# Replacements in an antibody Fv modelled against an L-shaped tail fiber protein

The starting design was an antibody Fv, with heavy and light variable domains, set against a patch of strands and loops on the L-shaped tail fiber protein of an unclassified Yonginvirus. All structures and binding changes described here were computed, and none was measured.

Target sequence: MSILQHSKGATFNYVFDIPDTIGNGFFRKWKATAQIRKANNNLPSGMIAQLQCYWTNESTTKQLVLSHDLTDNWPVGLAEFDVLFESVDGQSMRSSIMPVQIVRGVTQR

Starting design: VH: QVQLQESGPGLVKPSETLSLTCTVSGYSLTYPGYWGWIRQPPGKGLEWIGSIDYEGKTYYNPSLKTRVTISVDTSKNQFSLKLSSVTAADTAVYYCARLYEYFNDRLKGKSLVLSIWGQGTMVTVSS VL: QSALTQPPSASGSPGQSVTISCTGTSSDVGGLDDASWYQQHPGKAPKLMIYEVDERPSGVPDRFSGSKSGNTASLTVSGLQAEDEADYYCSSEVAKATFVFGGGTKLTVL

Residues are numbered sequentially along each chain, not by an antibody convention. Heavy CDR-H3 and light CDR-L2 met a basic target loop, with heavy D105 and light E52 pairing with target K29, and light E55 with target R28. Heavy Y100 lay against target K31, S87 and V88, heavy R98 paired with target E86, and CDR-H1 reached the neighboring strands. Each design was built on, and compared with, the best so far, called the incumbent.

## 1. Heavy Y31V

Heavy Y31V was predicted to stabilize the complex. In CDR-H1, the tyrosine had rested against target Q35, whereas valine only grazed target T33, Q35 and Q50. Heavy Y27 also lost its packing against target E86. These sparser contacts did not explain the gain, although a compact side chain may fit more easily beside these strands. The replacement was kept.

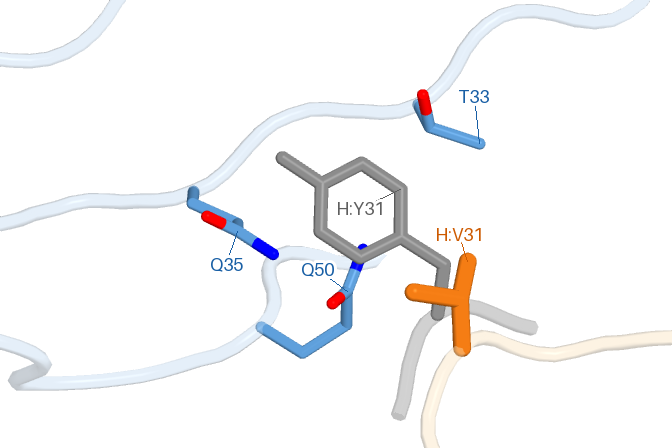
Heavy Y31V beside target T33, Q35 and Q50, with the old side chain in gray, the new one in orange and target residues in blue. Each close-up shows one of several predicted models, with close polar atoms joined by dashes; the text follows the consensus of the predictions, so the two can differ.

## 2. Heavy G33K

With heavy G33K, computed binding went down. The CDR-H1 glycine had lightly touched target K31, and the lysine could not be placed reliably, leaving the cause uncertain. A long, positive side chain may have been crowded or repelled so near a target lysine. Glycine was retained.

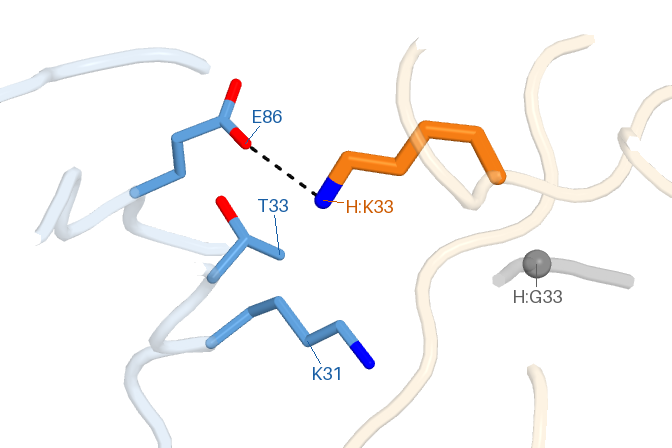
Heavy G33K with target K31, T33 and E86.

## 3. Heavy D105I

Heavy D105I was predicted to bind far more weakly. In the incumbent, this CDR-H3 aspartate formed salt bridges with both target R28 and K29. The isoleucine's position was uncertain, but a hydrocarbon side chain cannot balance either charge, which probably accounted for the loss. The aspartate stayed.

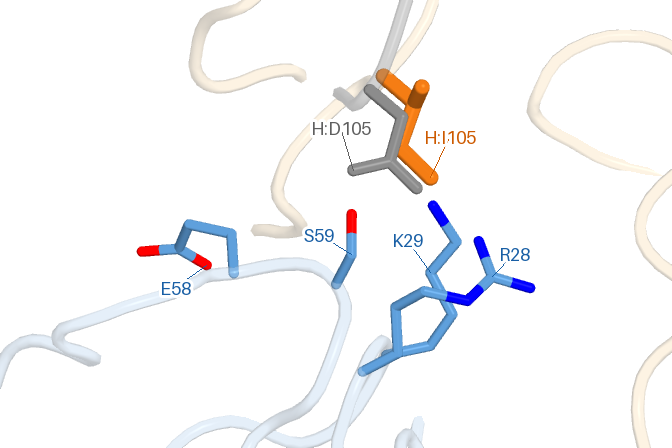
Heavy D105I with target R28, K29, E58 and S59.

## 4. Heavy I116H

Predicted binding was improved by heavy I116H. The CDR-H3 isoleucine had made no consistent target contact, while histidine brushed target V88, D89 and G90. Light S58 also gained a hydrogen bond to target Q91. A polar ring may suit the edge of this acidic turn better than an aliphatic group. This design became the incumbent.

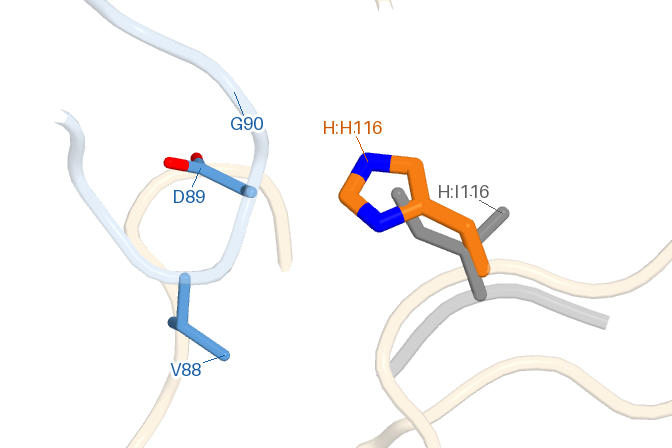
Heavy I116H with target V88, D89 and G90.

## 5. Light Y51L

Light Y51L left predicted binding essentially unchanged. The framework tyrosine had packed against target K29 and V88, whereas leucine just reached V88. Packing of heavy V31 on target T33 disappeared, as did a backbone hydrogen bond from light S58 to target D89. The contacts did not explain why these losses were tolerated, and the incumbent stood.

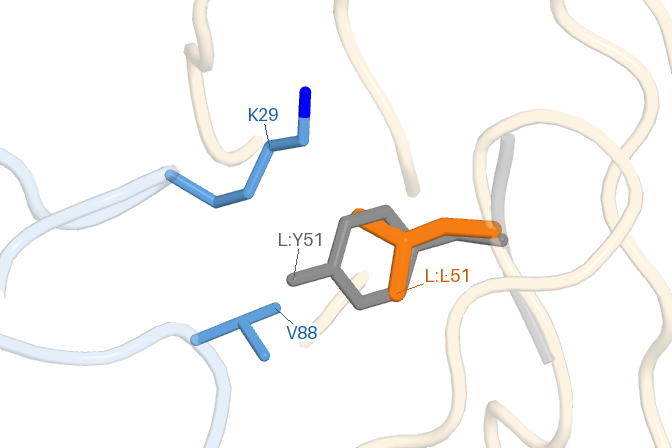
Light Y51L with target K29 and V88.

## 6. Heavy P32N + heavy Y100N

Heavy P32N + heavy Y100N was predicted to destabilize the complex markedly. In CDR-H1, heavy N32 kept the proline's backbone hydrogen bond to target K31 but packed on target T33 instead of Q50. In CDR-H3, heavy Y100 had hydrogen-bonded to the backbone of target K29, K31 and E86 and packed on K31, S87 and V88; asparagine merely skimmed the last two.

Heavy Y27 shifted from target K31 to E86, and light P57 lost its packing on target V88. Removing the central ring was a plausible cause, but neither replacement was tested alone. Both were discarded.

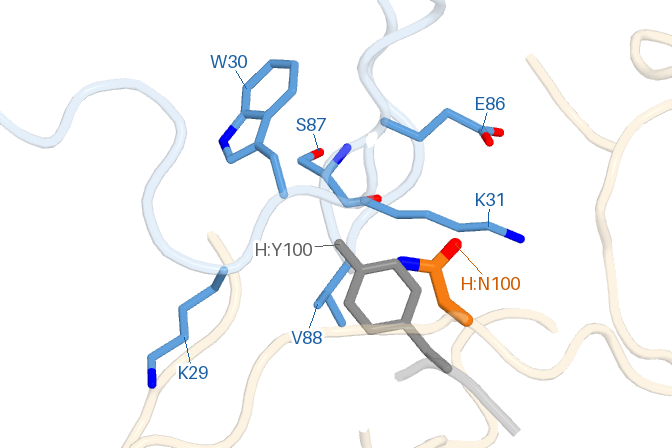
Heavy Y100N with target K29, W30, K31, E86, S87 and V88.

## 7. Heavy N104Q

Computed binding fell sharply with heavy N104Q. The asparagine had made only slight contact with target K29, and the glutamine had no dependable modelled position. So small a contact did not explain the drop; the shorter amide may help shape CDR-H3 between heavy F103 and D105. The incumbent was unchanged.

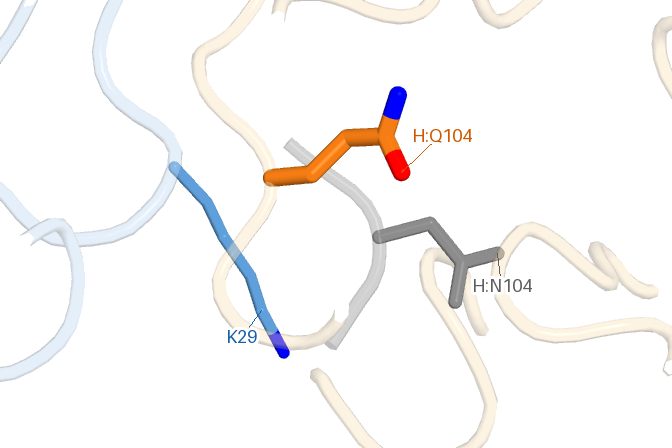
Heavy N104Q with target K29.

## 8. Heavy Y100H

Heavy Y100H was predicted to bind more tightly. Histidine preserved the tyrosine's packing on target K31, S87 and V88 and its hydrogen bond to the K29 backbone, but not those to the K31 and E86 backbones. Heavy Y27 gained packing and a hydrogen bond with target E86. Taken with the poorly packed asparagine in design 6, this suggested that a ring's fit mattered more here than additional hydrogen bonds. The histidine was carried forward.

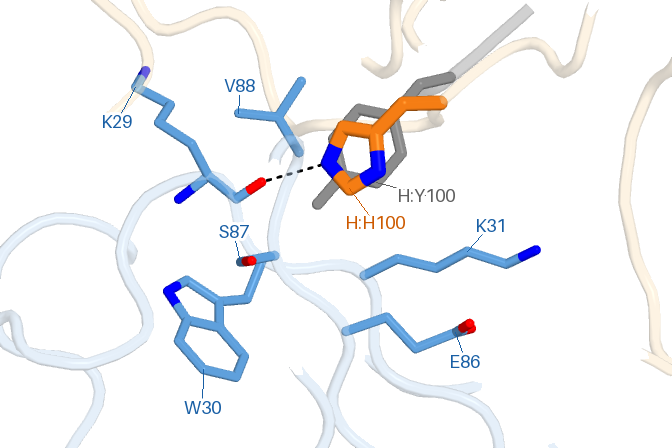
Heavy Y100H with target K29, W30, K31, E86, S87 and V88.

## 9. Heavy H100Y + heavy F103N

Predicted binding was greatly reduced by heavy H100Y + heavy F103N. The restored tyrosine hydrogen-bonded to the backbone of target K29, K31, E86 and V88. Heavy N103 kept the phenylalanine's backbone bond to target K29 but exchanged packing on target E58 for a hydrogen bond.

Heavy H116 gained packing on target D89, but light S58 lost its backbone bond there, and heavy Y102 and light Y51 no longer packed on target K29. Design 8 had already favored histidine over tyrosine; the larger difference here hinted that removing the phenylalanine also carried a cost. Neither replacement was kept.

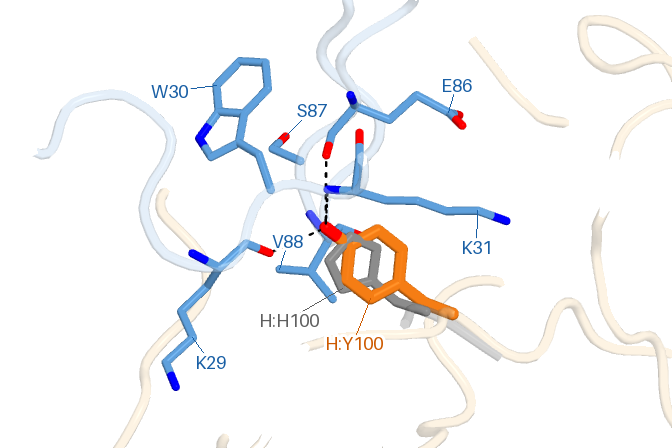
Heavy H100Y with target K29, W30, K31, E86, S87 and V88.

## 10. Light D34S + light V94I

With light D34S + light V94I, computed binding went up. Neither position, in CDR-L1 and CDR-L3 respectively, touched the target consistently before or after. Any benefit was presumably indirect, perhaps through loop packing, and could not be assigned to either replacement. Both entered the incumbent.

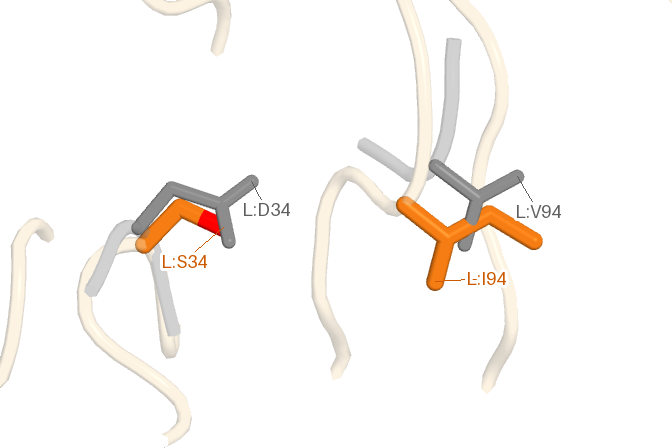
Light D34S + light V94I, with no target residue near enough to be drawn.

## 11. Light S58D

Light S58D made little difference to predicted binding. The CDR-L2 serine had hydrogen-bonded to target D89 through both backbone and side chain. Aspartate kept the backbone bond but brought two negative charges together, which solvent exposure may have made tolerable. Serine remained.

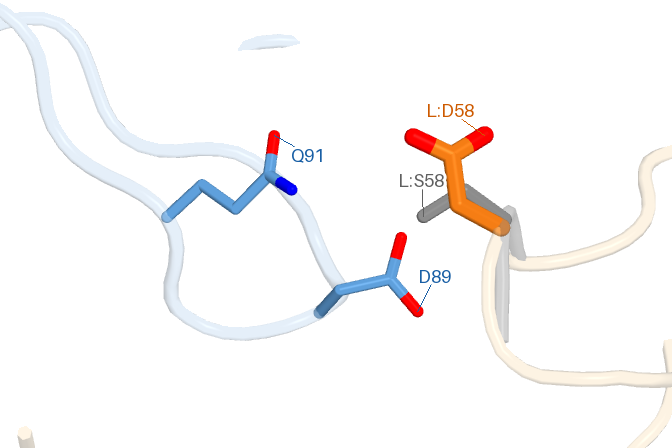
Light S58D with target D89 and Q91.

## 12. Light D33E

For light D33E, computed binding stayed about level. This CDR-L1 replacement lengthened an acidic side chain, and neither form had a lasting target contact, consistent with the neutral result. It was not adopted.

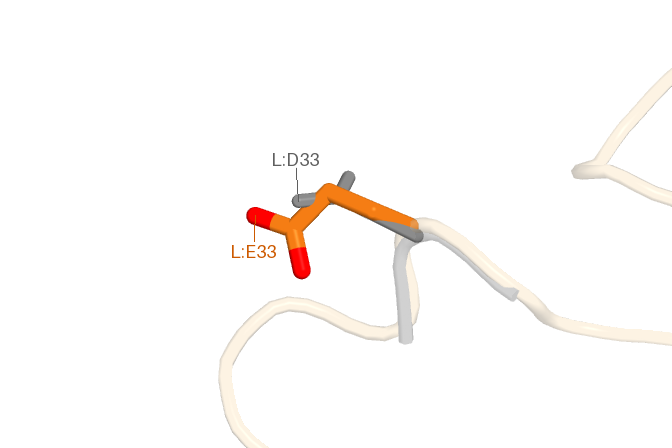
Light D33E, with no target residue within drawing range.

## 13. Heavy E101L

Heavy E101L was predicted to destabilize the complex substantially. The CDR-H3 glutamate had lightly contacted target K29, W30 and K31. Leucine grazed only the last two, and heavy H100 lost its packing on target K31. Even without a salt bridge, the acid may have complemented the nearby lysines and helped position its neighbor. Glutamate was retained.

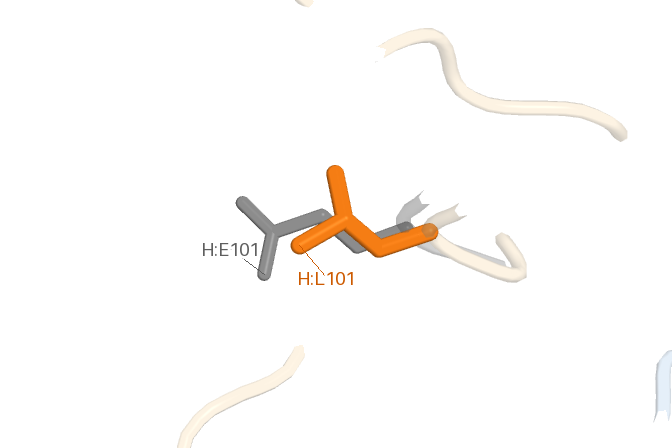
Heavy E101L, shown without target residues because none was close enough to be drawn.

## 14. Heavy Y27R

Predicted binding was practically unchanged by heavy Y27R. The CDR-H1 tyrosine had hydrogen-bonded to target K31 and E86 and packed on E86. Arginine kept the packing and formed a salt bridge with E86. Heavy E101 gained a salt bridge to target K31, and heavy R98 no longer lay close to that like charge. These gains may have been offset by the lost hydrogen bonds, and the incumbent stood.

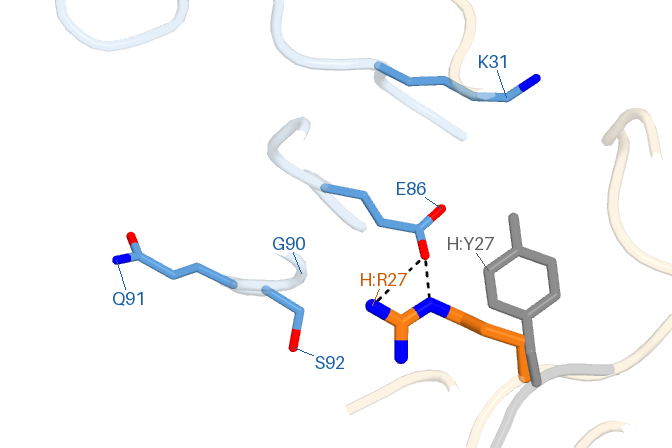
Heavy Y27R with target K31, E86, G90, Q91 and S92.

## Final design

The best overall was design 10, carrying heavy Y31V + Y100H + I116H and light D34S + V94I. It was predicted to bind far more tightly than the starting design, and its interface was modelled with confidence.

Final sequence: VH: QVQLQESGPGLVKPSETLSLTCTVSGYSLTVPGYWGWIRQPPGKGLEWIGSIDYEGKTYYNPSLKTRVTISVDTSKNQFSLKLSSVTAADTAVYYCARLHEYFNDRLKGKSLVLSHWGQGTMVTVSS VL: QSALTQPPSASGSPGQSVTISCTGTSSDVGGLDSASWYQQHPGKAPKLMIYEVDERPSGVPDRFSGSKSGNTASLTVSGLQAEDEADYYCSSEIAKATFVFGGGTKLTVL

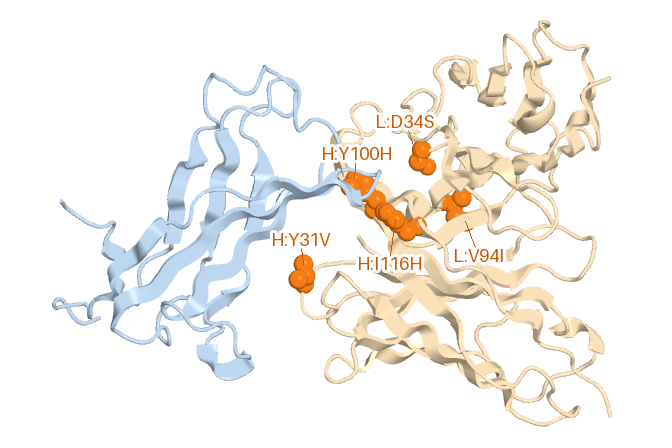
The final complex, with the target in pale blue, the binder in pale orange and side chains that differ from the start as orange spheres.

## What the predictions favored

The predictions favored acidic partners around target R28, K29 and K31, notably heavy D105 and E101, while light E52 and E55 supplied further salt bridges but were never varied. Against target K31, S87 and V88, they favored a ring at heavy 100, with histidine ahead of tyrosine. Compact valine was preferred at heavy 31, and histidine at heavy 116 beside target D89. Target E86 accepted either tyrosine or arginine at heavy 27.

The changes to avoid were hydrophobic replacements of the CDR-H3 acids, lysine at heavy 33 and glutamine at heavy 104. Asparagine at heavy 32, 100 or 103 fared poorly too, though only in pairs of replacements. Extra hydrogen bonds or salt bridges did not by themselves ensure better predicted binding.